The target is a YbjN domain-containing protein from Pseudomonadota.

Target sequence: MTAVSVDTQGNTHNPLDIIEEIVVANEWPFDRASEEEMVVEIGGRWCDYRLFFVWQTEVSAMQFSCQFDMKVPVPRRPSIHELLAEVNSKMWLGHFDVCPEEQTPMFRQTLLLRGARAASVEQLEDLVDIALSECERYYPAFQFVIWGGKSAQEAVTAAILDTVGEA

Starting nanobody, numbered sequentially along the chain: QVQLVESGGGLVQAGGSLRLSCAASGFTSRDYAMAWYRQAPGKQRELVAAIFPPNLTLYADFVKGRFTISRGNAKNTVYLQMNSLSVEDTAVYYCATEILTEDDDLDTYWGQGTQVTVSS

The two are predicted to dock like this:
């Protein structure tokens, strides 16, 4: 039996307010479209990543995604689905997906905050850092499937074994 | 209009080197994957090397270490530096790219090819 001191209504402090403070402190370009929606742009080794934050007030959950600057062509979609299965089996936090509207690979994670007063700065910073790190790790594998015709396993192996180079 | 024009092929003795060039026009090659393929007589066309945005490279197992793909800094050009050539490298070498269509399909573009002949 758990003693309940948890507030059962959606009065958790909006985590996007905290995300905005983090983003401003890091000088990342962003657009806060509403109280519940924010887009942040962060330059990485491979591309400029677009990070989406959506606060679902009714359920006290924050949906997060980090999208590649990449589009999956129609002929490569089955191979990319195979790649998602291979990569996601290795993920300790979050998962990769393809945005159905834009056909853009993305990292996705949802934070459930019901019963908490607020998300911590550390939680939100770690989410962003982990997402960027995983995106940097696996971005080459997506390109190898799309362009190189590699199987999912071959693409992941090539990305991990440092067969990836910059010209 | 998308065009790819290869140059730099020729006759070379085994152990020698050649540098192939692929001049691209009608698109910004830096924004797309660019690849070198080769085709020997009686064989299927096979991938040699590819370079992906921003500058990821991929090599076929048989050429890694001997060949290097690169982009020109200010030119719309992709290079293949081929070292330690052997008679098995004799082939027509093609530059290729795949470009997304409006329907998210891929159109493939090929150059005319440049002959590389390695004599023993």
């Amino acid at each position: 039996m758990t003693a309940v001191s948890v507030d059962t209504q959606g009065n958790t402090h909006n985590p996007l307010d905290i995300i905005e403070e983090i983003v401003v402190a890091n000088e990342w370009p962003f657009d806060r479209a509403s109280e519940e929606e924010m887009v942040v742009e962060i330059g990485g080794r491979w591309c400029d990543y677009r990070l989406f934050f959506v606060w679902q007030t009714e359920v006290s959950a924050m949906q997060f995604s980090c999208q590649f600057d990449m589009k999956v062509p129609v002929p490569r979609r089955p191979s990319i689905h195979e790649l998602l299965a291979e990569v996601n089996s290795k993920m300790w936090l979050g998962h990769f997906d393809v945005c159905p509207e834009e056909q853009t690979p993305m990292f996705r994670q949802t934070l459930l905050l019901r019963g908490a007063r607020a998300a911590s700065v550390e939680q939100l910073e770690d989410l962003v850092d982990i997402a960027l790190s995983e995106c940097e790790r696996y971005y080459p594998a997506f390109q190898f499937v799309i362009w190189g015709g590699k199987s999912a396993q071959e693409a992941v192996t090539a990305a991990i074994l440092d067969t990836v180079g910059e010209a | 209009q998308v065009q790819l024009v290869e140059s730099g092929g020729g006759l070379v003795q085994a152990g020698g080197s050649l540098r192939l060039s692929c001049a691209a026009s009608g698109f910004t090659s830096r924004d797309y994957a660019m690849a070198w393929y080769r085709q020997a007589p009686g064989k299927q066309r096979e991938l040699v090397a590819a370079i992906f945005p921003p500058n990821l490279t991929l090599y076929a197992d048989f050429v890694k270490g001997r060949f290097t793909i690169s982009r020109g800094n200010a030119k719309n050009t992709v290079y293949l530096q081929m070292n330690s050539l052997s008679v098995e490298d004799t082939a027509v070498y093609y530059c290729a790219t795949e470009i997304l269509t409006e329907d998210d399909d891929l159109d493939t573009y090929w150059g005319q090819g440049t002959q590389v002949t390695v004599s023993s």

Every structure and outcome here is a computed prediction, and none has been tested at the bench.

## Design 1: F52Y

If we make F52Y in the binder's CDR2, binding probably improves. The phenylalanine lies against the target's Q143, F144 and W147, and tyrosine keeps those same partners. Farther away, binder L106 picks up target P75. The local contacts don't tell us what the added hydroxyl contributes. We carry Y52 forward in the parent, our best design so far.

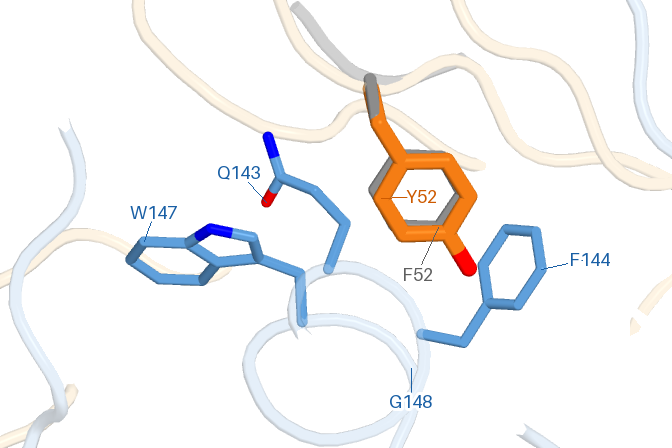
Here is F52Y, with the old side chain in gray, the new one in orange, and target Q143, F144, W147 and G148 in blue. Here and below, any dashes link polar atoms that lie close in one sampled model; only those that persist from model to model count as bonds in the text.

## Design 2: D31W

All told, the D31W variant is predicted to bind more strongly than the parent. This CDR1 aspartate has no stable partner, whereas tryptophan reaches target D69, M70 and W147. Binder R30 also gains a salt bridge to target D69, while binder Y52 and P53 settle against target G148 and W147, respectively. We may be both burying more surface and removing a negative charge near an acidic target residue. W31 stays.

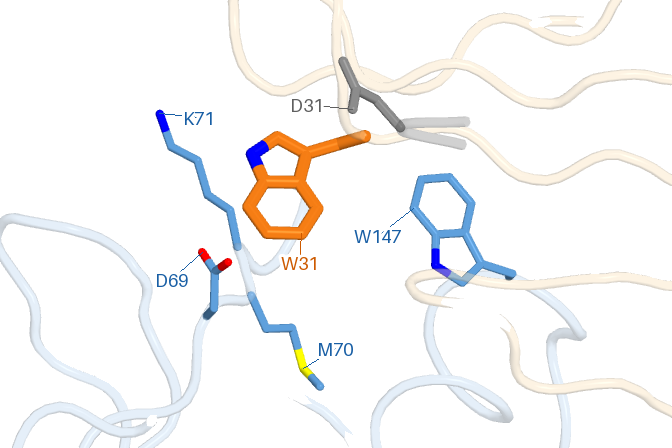
D31W appears beside target D69, M70, K71 and W147, with the old binder laid onto the new pose.

## Design 3: W31Y, P54G, L56V

Our model estimates that W31Y, P54G and L56V together leave binding about the same. Y31 only grazes target W147, and in CDR2, G54 eases away from target W46 and Y139. V56 gains target Y139 but gives up Q143 and V164. Among other shifts, binder R30 loses its salt bridge and binder Y32 moves onto target W147. Gains and losses could be cancelling, but this design cannot separate them. We keep the parent.

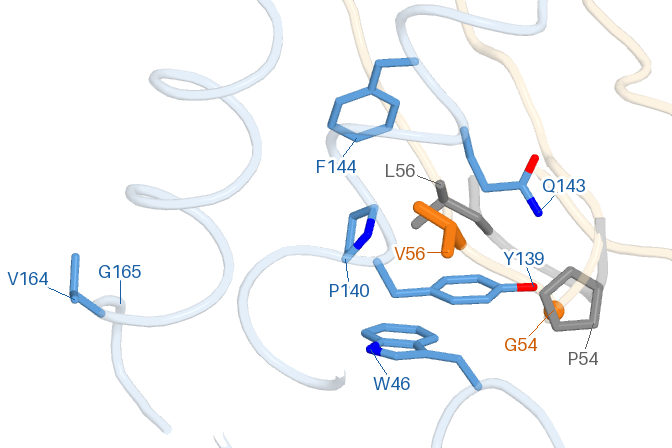
We see L56V and P54G among target residues including W46, Y139, P140 and F144.

## Design 4: P54G

As a result of P54G alone, predicted affinity increases. Proline rests on target W46 and Y139, while glycine just brushes these and R45. Binder Y52 also loses target G148, and binder P53 loses a backbone hydrogen bond to target Q143. So the contacts don't explain the gain. Perhaps glycine lets the loop adopt a more comfortable turn. G54 joins the parent.

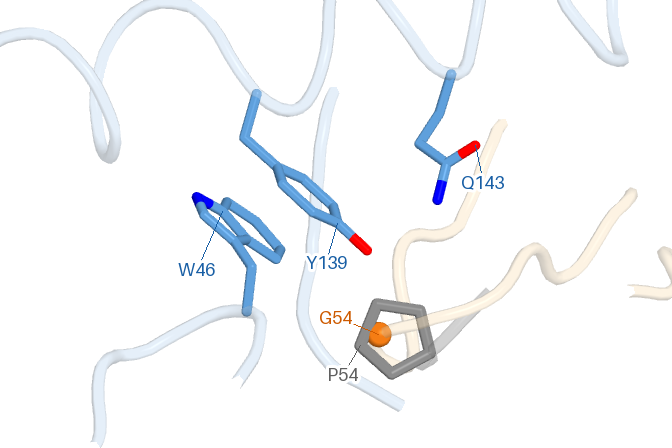
P54G is shown with target W46, Y139 and Q143.

## Design 5: W31F

The effect of W31F on computed binding is roughly neutral. In the current parent, W31 leans only on target W147, and phenylalanine adds D69, M70 and K71. Notice that touching more residues brings no clear advantage. Either ring seems to serve here, and we stay with tryptophan.

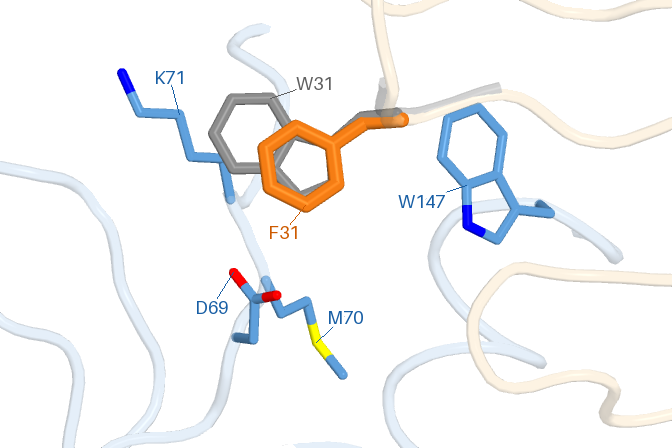
Here is W31F next to target D69, M70, K71 and W147.

## Design 6: R30G

With R30G, the modelled interaction loses a great deal of strength against the parent. The CDR1 arginine forms a salt bridge with target D69, while glycine makes no lasting contact. Binder P53 also comes off target Q143. Losing the charge pair is a likely cause, and glycine may loosen the loop as well. We keep R30.

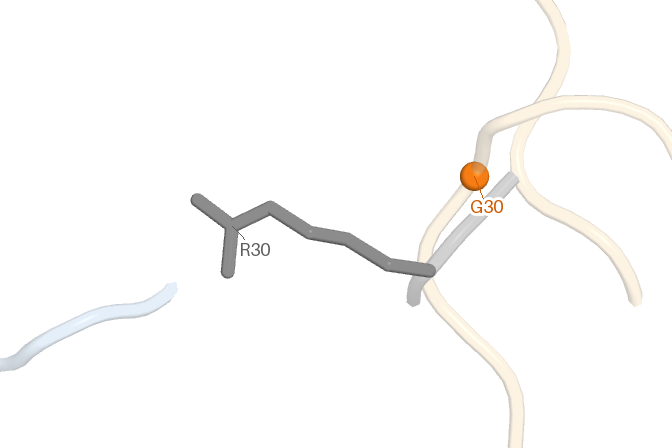
R30G is shown with the old binder laid onto the new pose and no target residue near enough to draw.

## Design 7: Y52G

If we make Y52G, binding is expected to weaken. In the parent, the tyrosine ring sits against target F144 and W147. Glycine has no side chain to offer them, and binder W31 loses its hold on W147 too. This suggests that the target's aromatic patch needs covering, and Y52 remains.

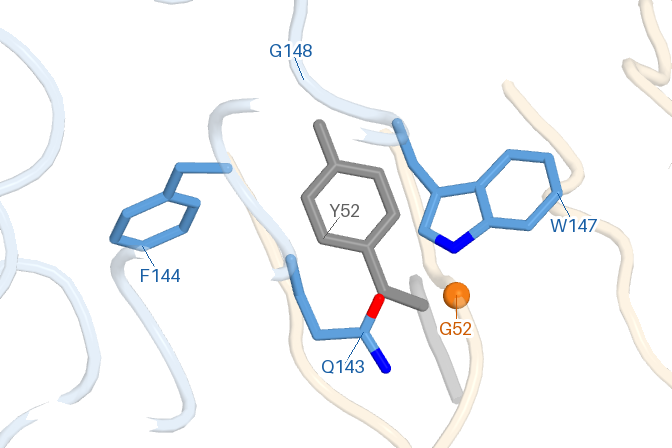
We see Y52G with target Q143, F144, W147 and G148.

## Design 8: G54Q

Overall, the G54Q variant is predicted to bind far more weakly. Glutamine presses on target W46, which glycine only skims, but neighboring binder P53 loses contact with target Q143. Since glycine also beats proline, a reasonable reading is that this turn fits best without a side chain here. The parent is unchanged.

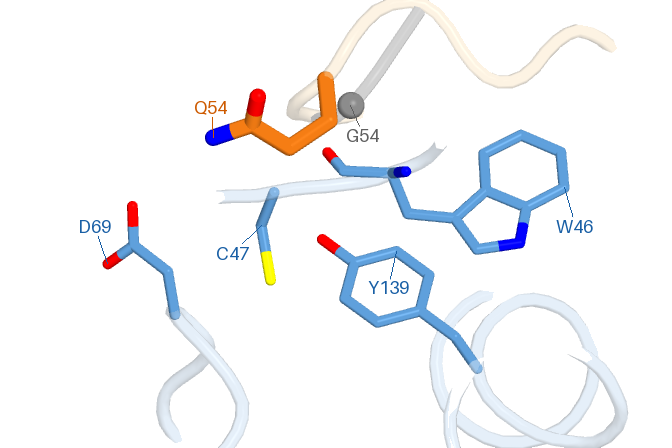
G54Q appears among target W46, C47, D69 and Y139.

## Design 9: R30I

Our model estimates that R30I diminishes binding. The salt bridge to target D69 disappears, and isoleucine finds no steady partner in its place. Hydrophobic bulk apparently cannot stand in for a long, positively charged side chain, so we keep arginine.

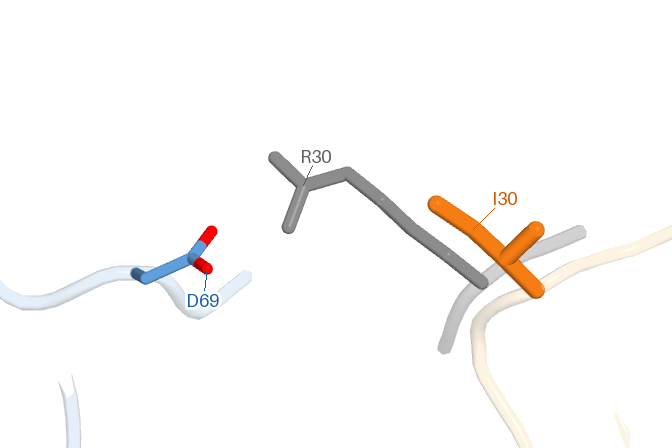
Here is R30I beside target D69.

## Design 10: R30T

With R30T, predicted affinity decreases. Threonine likewise loses target D69 and engages nothing consistently. Binder P53 gains a backbone hydrogen bond to target Q143, and binder L58 reaches target T163, but these evidently don't compensate. Glycine, isoleucine and threonine all lack the charge, which points to the salt bridge as what matters. Again, R30 stays.

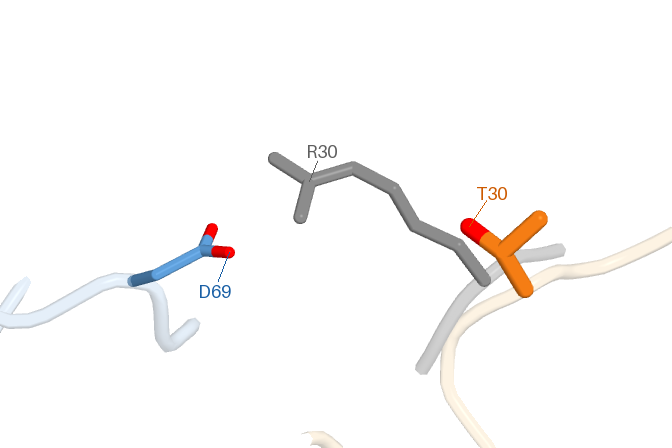
R30T is shown with target D69.

## Design 11: W31Y

The predicted effect of W31Y alone is strongly detrimental. Tryptophan contacts target W147, but tyrosine has no settled contact. Binder R30 loses its bridge to target D69, and binder P53 leaves W147. New contacts from binder Y32 to W147 and binder D105 to target P75 don't make up the difference.

Phenylalanine is tolerated here, so the hydroxyl might be a poor fit. But remember that Y31 also appears in design 3, with V56 alongside, and that design matches its own parent. The cost may depend on context. We keep W31.

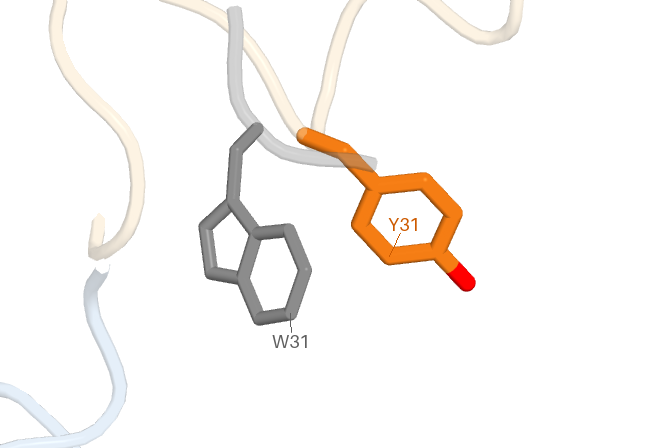
We see W31Y with the old binder laid onto the new pose and no target residue close enough to include.

## Design 12: W31K, G54M, L106I

With W31K, G54M and L106I, the modelled interaction is much weaker than the parent's. K31 loses target W147, and M54 leans on target W46. In CDR3, I106 retains target P73, R76 and W147 but drops P75. Binder R30's salt bridge goes too, as does binder P53's packing against target Q143 and W147. Earlier designs make positions 31 and 54 plausible suspects, though we can't assign the loss to one change. None is kept.

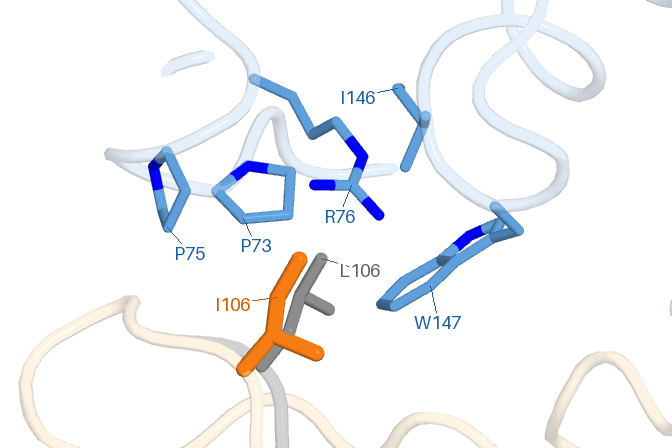
L106I appears with target P73, P75, R76, I146 and W147.

## Design 13: L56V, L58D, D105Q

If we combine L56V, L58D and D105Q, predicted binding improves. V56 keeps leucine's contacts with target W46, P140, Q143 and F144, and adds Y139. D58, also in CDR2, still lies against target F144 and now forms a salt bridge with target K150. In CDR3, position 105 stays peripheral, brushing target V74 as well as P75. Binder Y52 regains target G148, and binder P53 regains its hydrogen bond to target Q143.

The new charge pair is an attractive explanation, but no design isolates it. All three changes go into the parent.

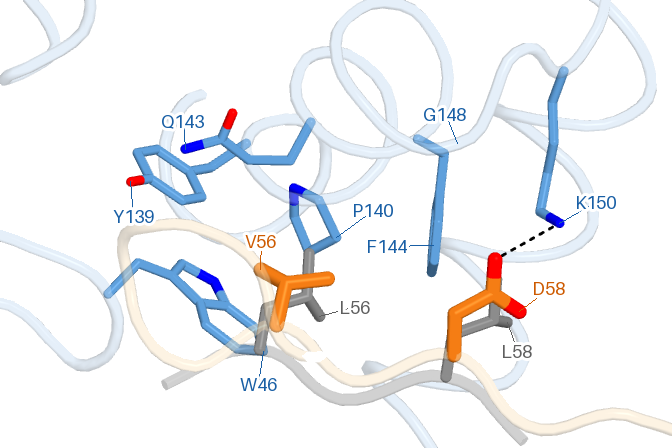
Here are L56V and L58D with target W46, Y139, P140, Q143, F144, G148 and K150.

## Design 14: L100V

All told, the L100V variant is expected to bind about as well as the parent. This CDR3 leucine touches target K71 and P73. Valine keeps P73 and trades K71 for W147, while binder W31 picks up target M70. The site seems to accept either aliphatic side chain, and we retain leucine.

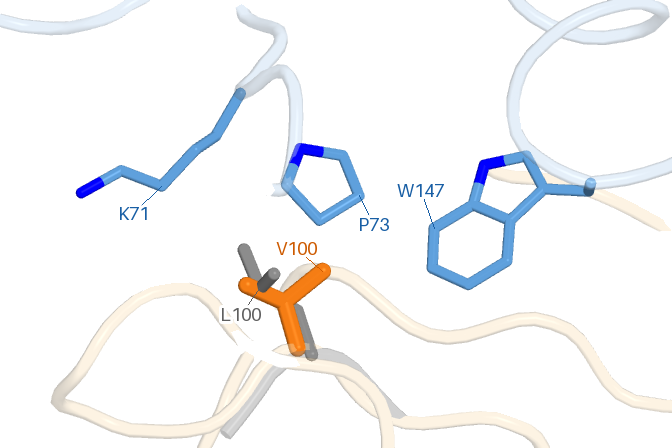
L100V is shown beside target K71, P73 and W147.

## Design 15: Y52E

Our model estimates that Y52E sharply reduces binding. Tyrosine covers target Q143, F144, W147 and G148. The glutamate variant cannot be placed reliably on the target, so we have no new contacts to read. Putting a charge against that largely nonpolar patch would plausibly be costly. We keep Y52.

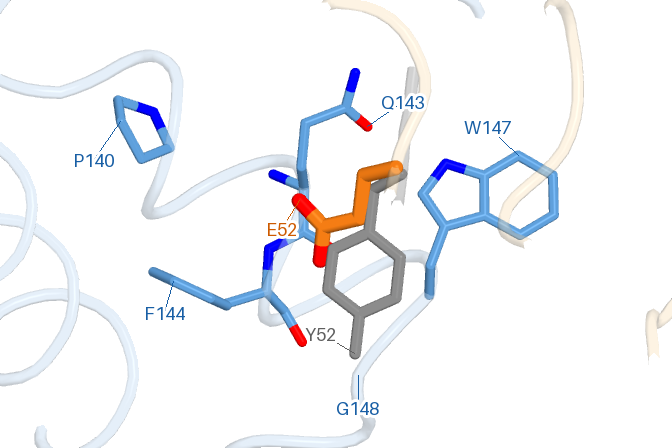
Y52E is laid onto the earlier design's pose, near target P140, Q143, F144, W147 and G148.

## Design 16: Y32V, A33I, Y52I

As a result of Y32V, A33I and Y52I, computed affinity falls steeply. In CDR1, position 32 still grazes target W147 and position 33 still rests on it. I52 holds target Q143 and W147 but loses F144 and G148. Binder W31 also leaves target K71, and binder P53 stops packing against Q143. Losing the ring at 52 fits our other results there, although the other two changes may contribute. The parent stands.

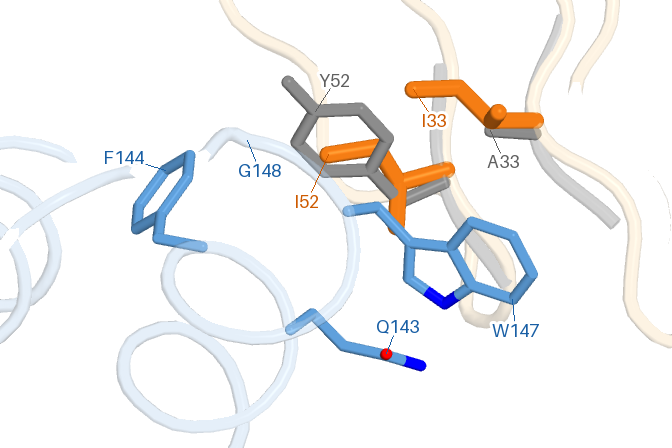
We see Y52I and A33I with target Q143, F144, W147 and G148.

## What the predictions favor

Our best overall is design 13, carrying D31W, F52Y, P54G, L56V, L58D and D105Q. It is predicted to bind far better than the start, with a confidently modelled interface.

Its sequence is: QVQLVESGGGLVQAGGSLRLSCAASGFTSRWYAMAWYRQAPGKQRELVAAIYPGNVTDYADFVKGRFTISRGNAKNTVYLQMNSLSVEDTAVYYCATEILTEDDQLDTYWGQGTQVTVSS

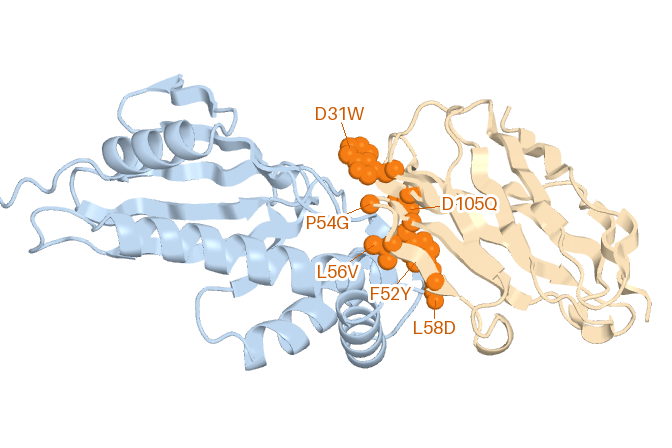
Here is the whole final complex, with the target in pale blue, the binder in pale orange, and side chains that differ from the start as orange spheres.

So what does this target want? First, the predictions favor covering its helical patch of Q143, F144 and W147. Tyrosine does best among the residues tried at binder position 52, supported by binder A33, P53 and an aliphatic residue at 56. They also favor glycine at 54 and tryptophan or phenylalanine at 31.

Around that patch, they favor matching charges. Binder R30 pairs with target D69, and binder D58 with target K150, though D58 is tested only in combination. In CDR3, E98 pairs with target R76 and D104 with target K71 and R77, and neither is varied. Aliphatic side chains at binder positions 100 and 106 cover target P73.

Finally, the predictions advise against removing the binder's arginine at 30, replacing its ring at 52, putting a long side chain at 54, or assuming that tyrosine can stand in for the other aromatics at 31.